Engineer: The target is a response regulator, or possibly one domain of it. Its sequence is: MNKKYQIAVVDDETEILDLLNRFLSRNPIFSISSFSNPVTALEHITEGKYDLVMLDIMMPQMNGIDVLEKIKDKNDKQKVIMMTAYSTLDKVLKAHKVGATNYVMKPFSSLDSLEKKILEVLAER

The starting design is a minibinder of 89 residues: SMRLKELVRRALLEAVRLARREMRERGIDPVEYPNVFILVIQIAFGQRLMKISDVPPEAFQEVFDDVDPEDSDEEVAEKLFEKADKILN

Here is the predicted structure of the unmutated complex.
Amino acid sequence: MNKKYQIAVVDDETEILDLLNRFLSRNPIFSISSFSNPVTALEHITEGKYDLVMLDIMMPQMNGIDVLEKIKDKNDKQKVIMMTAYSTLDKVLKAHKVGATNYVMKPFSSLDSLEKKILEVLAER
Amino acid sequence: SMRLKELVRRALLEAVRLARREMRERGIDPVEYPNVFILVIQIAFGQRLMKISDVPPEAFQEVFDDVDPEDSDEEVAEKLFEKADKILN
Repeated sequence: MNKKYQIAVVDDETEILDLLNRFLSRNPIFSISSFSNPVTALEHITEGKYDLVMLDIMMPQMNGIDVLEKIKDKNDKQKVIMMTAYSTLDKVLKAHKVGATNYVMKPFSSLDSLEKKILEVLAER
Repeated sequence: SMRLKELVRRALLEAVRLARREMRERGIDPVEYPNVFILVIQIAFGQRLMKISDVPPEAFQEVFDDVDPEDSDEEVAEKLFEKADKILN
């Protein structure tokens, strides 16, 4: 019996959303909800039950650390993977202080490695 | 190239020193959070590499898979360089 995981992906770059949705949806255990707007994403995340949130650290309207803080304020056990980049060293450290424990680098070097990371995080207690 | 290898070795050591300093300044212990330590090293190295070469930092992704945060900065950097050296050959 295959488990169905609900994954929210939040990134203002629609190319990233399209890439991740197409790739991850190939595995039938994933159900992907994509959000280009962090305010809309936060409303759905706090209303719905997602097993994992993949959250871009750098977004112009509301930065990913602010979104992370609001997610963790609502549910401190919500699993989050921060999507980070080589320009974001300070923000990675700030996200850690807010409670982030899982990170992936953009650009993604291997989508198979990304899927493995997602499965590992989903398996955490 | 011998020059590129030396630049990469220096960039790795500088990245390790920066990562430990930045984490210490924020009260984040690399021993408790080795995954954060290796990630911050990777970011700092990539920033340095982009300033000193045309090699994209993604070429070194596999270098940053593990770290012993109790090693000295020089030892951490040398172990990372041993992996990077294989890529540069």

Where does it sit?

Analyst: On a patch of helix, strand and loop. The target offers hydrophobic Leu89, Val92, Leu93 and Met105, along with Tyr86, His96, Lys97 and Tyr103. The binder's second helix covers much of this, while its third reaches the target loop containing Pro107 and Ser109. All structures and outcomes here are computed predictions rather than measurements.

Engineer: Each step alters the best design so far, which we'll call the template. What does the substitution I28L do?

Analyst: Ile28, in a binder loop, rests against the target's Leu93, His96 and Lys97. With leucine, predicted affinity decreases, so the template stands. Leu28 keeps His96 and Lys97 but loses Leu93. The two side chains are the same size, which suggests that the position of the branch matters.

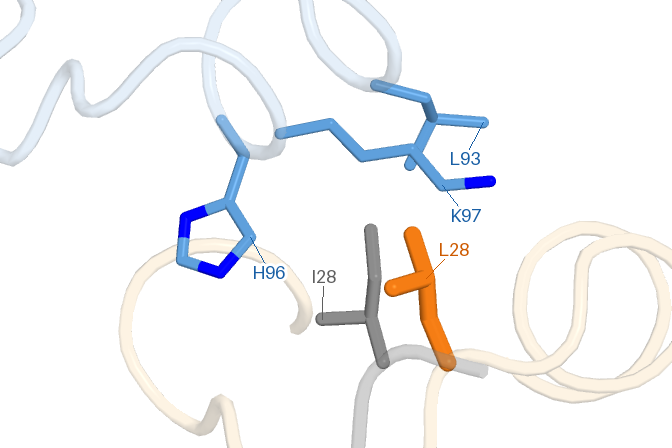
I28L beside target Leu93, His96 and Lys97, with the old side chain gray, the new one orange and target residues blue. Only one of the repeated predictions is pictured each time, with dashes for its possible hydrogen bonds; some don't hold up in repeat predictions, and the text doesn't count them.

Engineer: What about I43Y, in the binder's second helix?

Analyst: Ile43 nestles among the target's Tyr86, Leu89, Val92 and Met105. Predicted affinity decreases sharply, and isoleucine stays. Tyrosine lies along target residues Tyr86 to Leu89 and hydrogen-bonds to the Tyr86 backbone, but it leaves Val92 and Met105. Binder Met50 also loses Tyr86. The ring is probably too bulky for the hydrophobic recess that isoleucine fills.

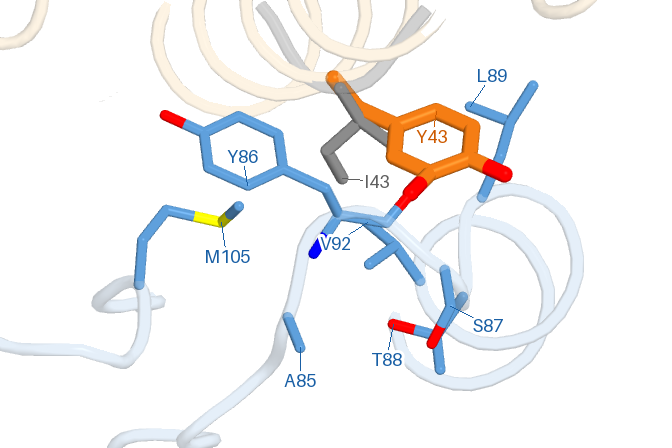
I43Y with target Tyr86, Ser87, Thr88, Leu89, Val92 and Met105.

Engineer: And Q42T, next door?

Analyst: The binder's Gln42 only grazes target Tyr86 and Met105. Predicted affinity is about the same, and the substitution is not kept. Threonine just brushes Tyr86, so one marginal contact seems to replace another.

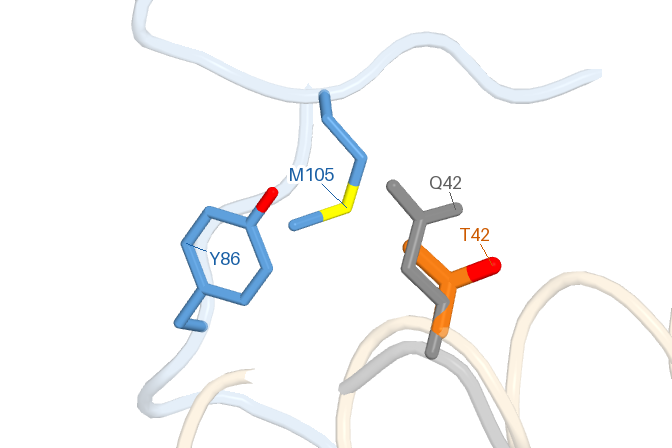
Q42T with target Tyr86 and Met105.

Engineer: What happens with L39Y, on the same helix?

Analyst: Binder Leu39 lies against the target's Val92, Tyr103 and Met105. Predicted affinity hardly moves, so the template keeps leucine. Tyrosine retains those partners, adds target Thr84 and Val104, and hydrogen-bonds to Thr84 and the backbone of Val104 and Met105. Binder Gln42 also settles onto Met105. The added contacts don't explain the flat result, though the cost of accommodating a large ring and burying its hydroxyl may offset them.

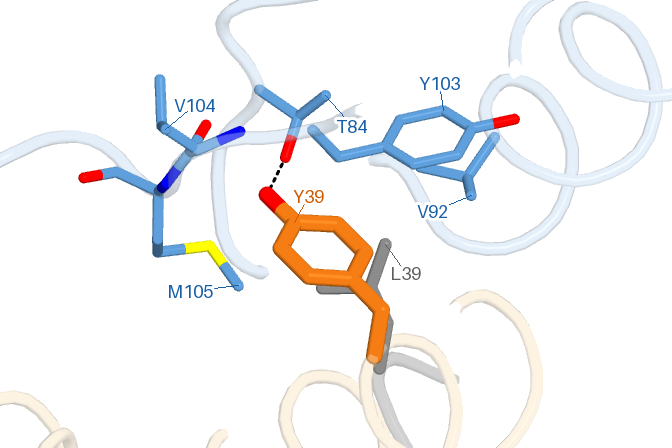
L39Y with target Thr84, Val92, Tyr103, Val104 and Met105.

Engineer: How does I43F fare?

Analyst: It again replaces the isoleucine seated among target Tyr86, Leu89, Val92 and Met105. There is a large decrease in predicted affinity, and Ile43 remains. The binder cannot be placed reliably, so the new contacts are unknown. Since phenylalanine lacks tyrosine's hydroxyl, aromatic bulk is the likely problem for both.

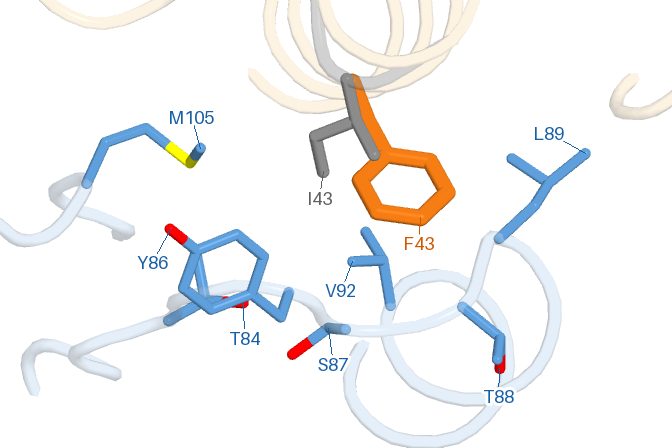
I43F with target residues including Tyr86, Leu89, Val92 and Met105.

Engineer: What about Q61G, in the third helix?

Analyst: Binder Gln61 touches target Ser109 and hydrogen-bonds to it. Predicted affinity is essentially unchanged, and the template stays as it is. Glycine loses the bond and scarcely reaches Ser109. A polar contact at the rim may be worth little because water can take its place.

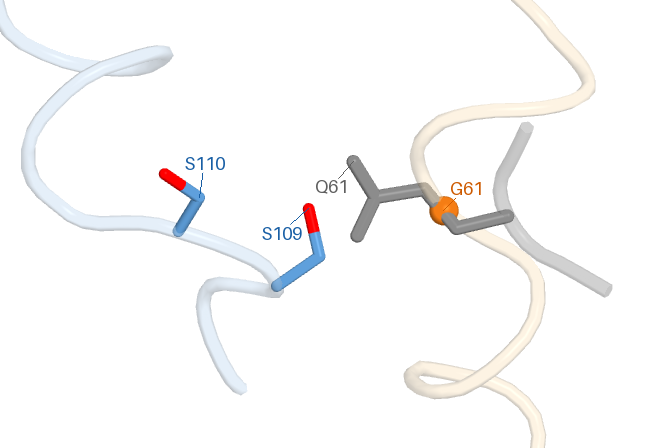
Q61G with target Ser109 and Ser110.

Engineer: And L39A?

Analyst: This shortens the leucine that meets target Val92, Tyr103 and Met105. Predicted affinity increases, and L39A enters the template. Alanine touches only Tyr103, but other binder residues gain partners on the target: Tyr33 meets Thr101, Asn35 hydrogen-bonds to Asn102, and Gln42 rests on Met105. Meanwhile, binder Ile28 loses target Leu93, and binder Met50 loses Tyr86. A small side chain may let the helix settle toward the target's strands in a way that neither leucine nor tyrosine allows.

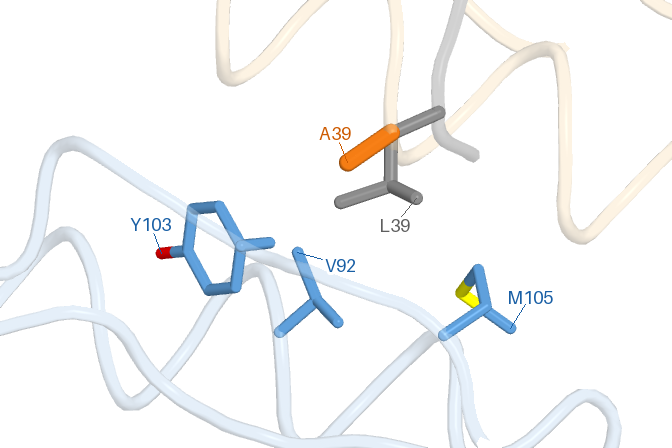
L39A with target Val92, Tyr103 and Met105.

Engineer: What does E62G do on that template?

Analyst: Glu62, in the binder's third helix, has no lasting contact with the target. Predicted affinity holds about level, and glutamate stays. Glycine finds no steady partner either, so the position appears to lie outside the interface.

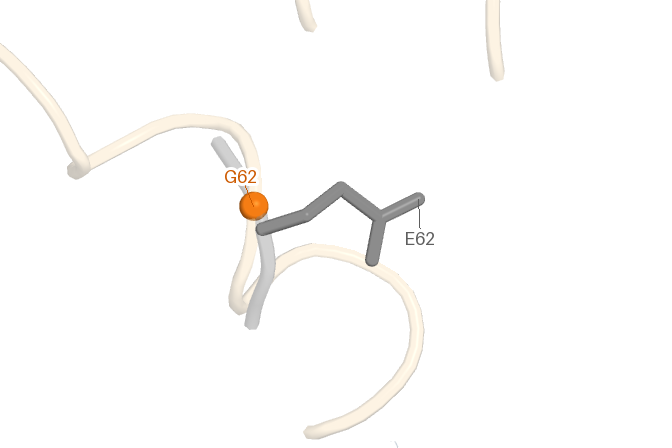
E62G, with no target residue near enough to be drawn.

Engineer: And L18H, in the first helix?

Analyst: Binder Leu18 only skims target Leu89. This step leaves predicted affinity much as it was and is not carried forward. Histidine skims the same residue, probably too lightly for its chemistry to matter. A backbone hydrogen bond between binder Arg26 and target Lys97 disappears at no evident cost.

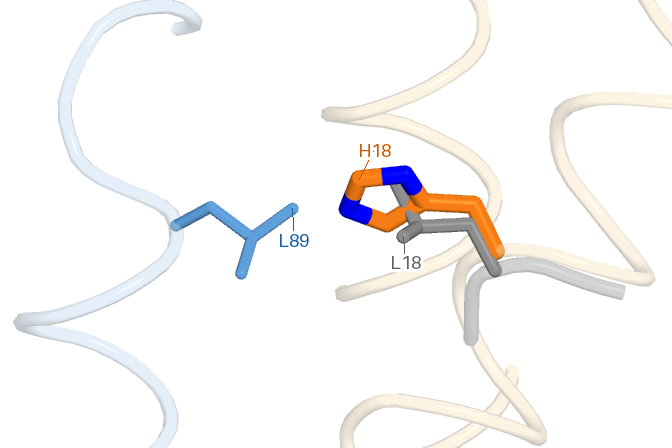
L18H with target Leu89.

Engineer: What does I28L do with Ala39 in place?

Analyst: Binder Ile28 now leans on target His96 and Lys97. Predicted affinity decreases steeply, so isoleucine is retained. Leucine holds only His96. The binder also loses the Arg26 bond to target Lys97 and the Tyr33 contact with target Thr101, although its Asn35 gains a bond to the Thr101 backbone and its Met50 regains Tyr86. Leucine's shape plausibly shifts how the loop meets the target helix.

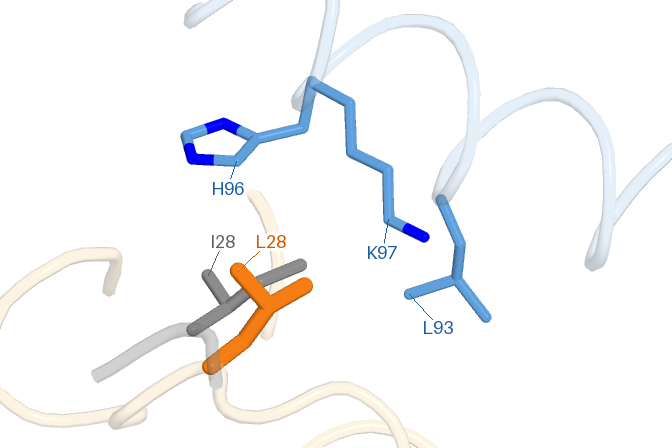
I28L with target Leu93, His96 and Lys97.

Engineer: How about V36A, in the second helix?

Analyst: Binder Val36 presses against target His96. With alanine, predicted affinity decreases, and the template is unchanged. Ala36 hardly reaches target His96 and Tyr103. Binder Asn35 gains a bond to the target's Thr101 backbone, but binder Tyr33 loses Thr101, and backbone hydrogen bonds from binder Arg26 and Glu58 to target Lys97 and Ser109, respectively, are lost. A lone methyl group seems too small for this space.

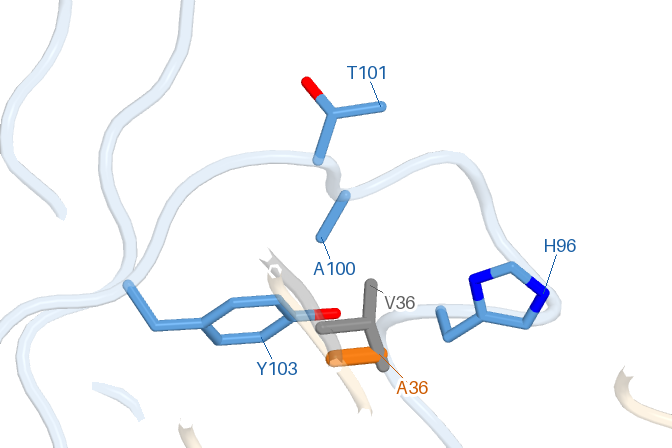
V36A with target His96, Ala100, Thr101 and Tyr103.

Engineer: What about Y33H, in the binder's loop?

Analyst: Tyr33 lies against target His96 and Thr101. Predicted affinity increases, so Y33H joins L39A in the template. Histidine keeps the His96 contact and gives up Thr101, whose backbone now hydrogen-bonds to binder Asn35. The smaller ring may make room for that bond. However, the bond also appears in the preceding I28L and V36A variants, so it cannot be the whole explanation.

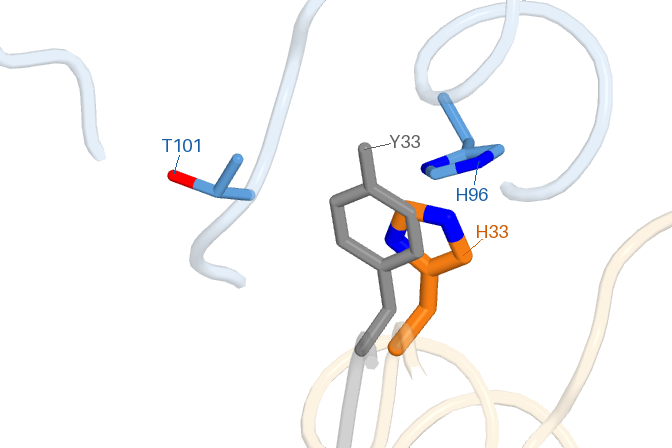
Y33H with target His96 and Thr101.

Engineer: And V36Q?

Analyst: Binder Val36 still rests on target His96. The result is a large decrease in predicted affinity, and the substitution is dropped. Glutamine keeps His96 and hydrogen-bonds to the backbone of target Val92. Farther away, binder Met50 gains target Tyr86, while binder Glu58 loses target Pro107. The longer side chain may nudge the whole binder out of position.

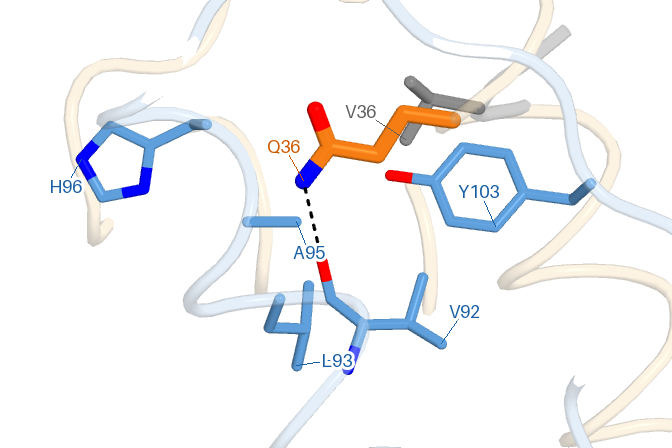
V36Q with target Val92, Leu93, Ala95, His96 and Tyr103.

Engineer: What does V36T do?

Analyst: It replaces the same valine against target His96. Here predicted affinity increases, making the template Y33H/V36T/L39A. Threonine preserves that packing and hydrogen-bonds to target His96 and Tyr103. It has nearly valine's shape, with a hydroxyl in place of a methyl. It probably satisfies these polar neighbours while fitting a space for which alanine is too short and glutamine too long.

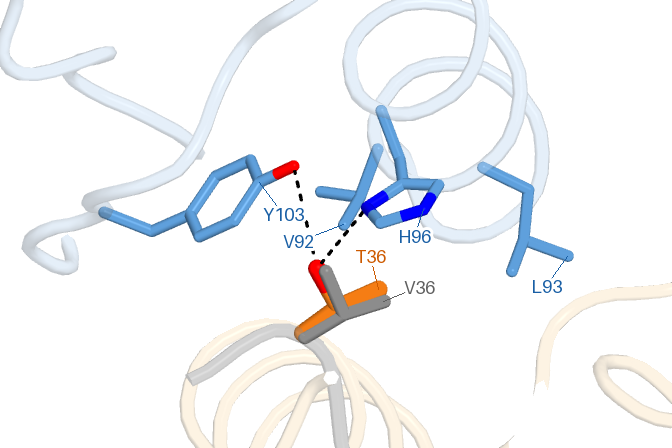
V36T with target Val92, Leu93, His96 and Tyr103.

Engineer: How does N35G fare?

Analyst: Asn35, in the binder's second helix, hydrogen-bonds to target Asn102 and the Thr101 backbone. Predicted affinity decreases, and asparagine stays. Glycine makes neither bond and only brushes target Thr101 and Tyr103. The lost bonds are the likely cause, though glycine may also loosen the helix.

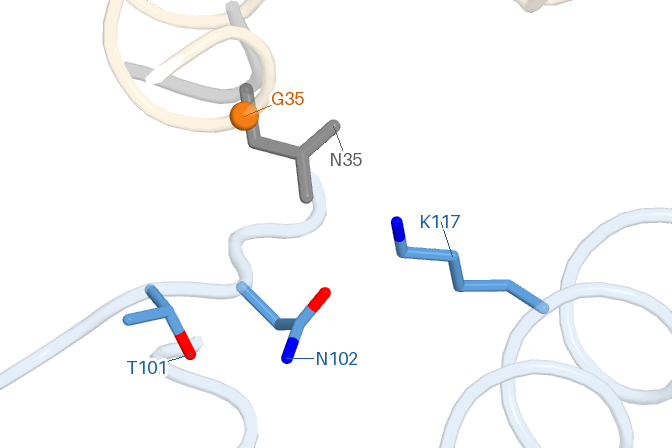
N35G with target Thr101, Asn102 and Lys117.

Engineer: And I28L on this template?

Analyst: Binder Ile28 still contacts target His96 and Lys97. Once more predicted affinity decreases, and isoleucine is kept. Leucine touches both residues too, so the contacts don't account for the difference. The same direction on different templates suggests that isoleucine's branching near the backbone suits this loop.

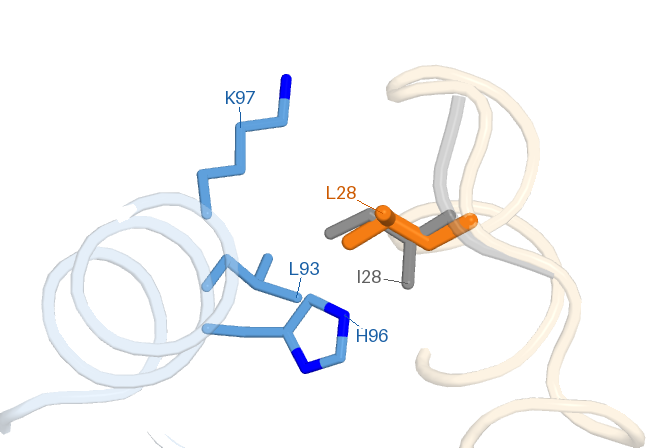
I28L with target Leu93, His96 and Lys97.

Engineer: Which design comes out best overall?

Analyst: Y33H/V36T/L39A, with a large increase in predicted affinity over the start and a confidently modelled interface. Its sequence is: SMRLKELVRRALLEAVRLARREMRERGIDPVEHPNTFIAVIQIAFGQRLMKISDVPPEAFQEVFDDVDPEDSDEEVAEKLFEKADKILN

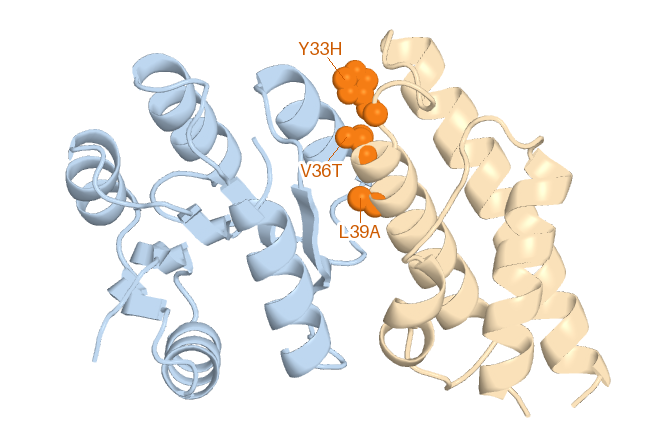
The whole final complex, with the target pale blue, the binder pale orange and the Y33H/V36T/L39A side chains as orange spheres.

Engineer: So what does this target want from a binder?

Analyst: The predictions favor a closely fitting second helix. That means isoleucine at binder position 43, among target Tyr86, Leu89, Val92 and Met105, and a small alanine at 39, against target Tyr103. They also favor short polar side chains nearby: threonine at 36, bonding to target His96 and Tyr103, and asparagine at 35, bonding to target Thr101 and Asn102. In the binder's loop, isoleucine at 28 and histidine at 33 are preferred against target His96. Binder Arg26, Val40, Gln47, Pro57 and Glu58 also make contacts, but no step tests them.

The predictions argue against aromatic rings at binder position 43, leucine at 28, alanine or glutamine at 36, and glycine at 35. They are largely indifferent to the substitutions tried at 18, 42, 61 and 62. Extra hydrogen bonds appear to be favored only when the side chain making them also fits the space.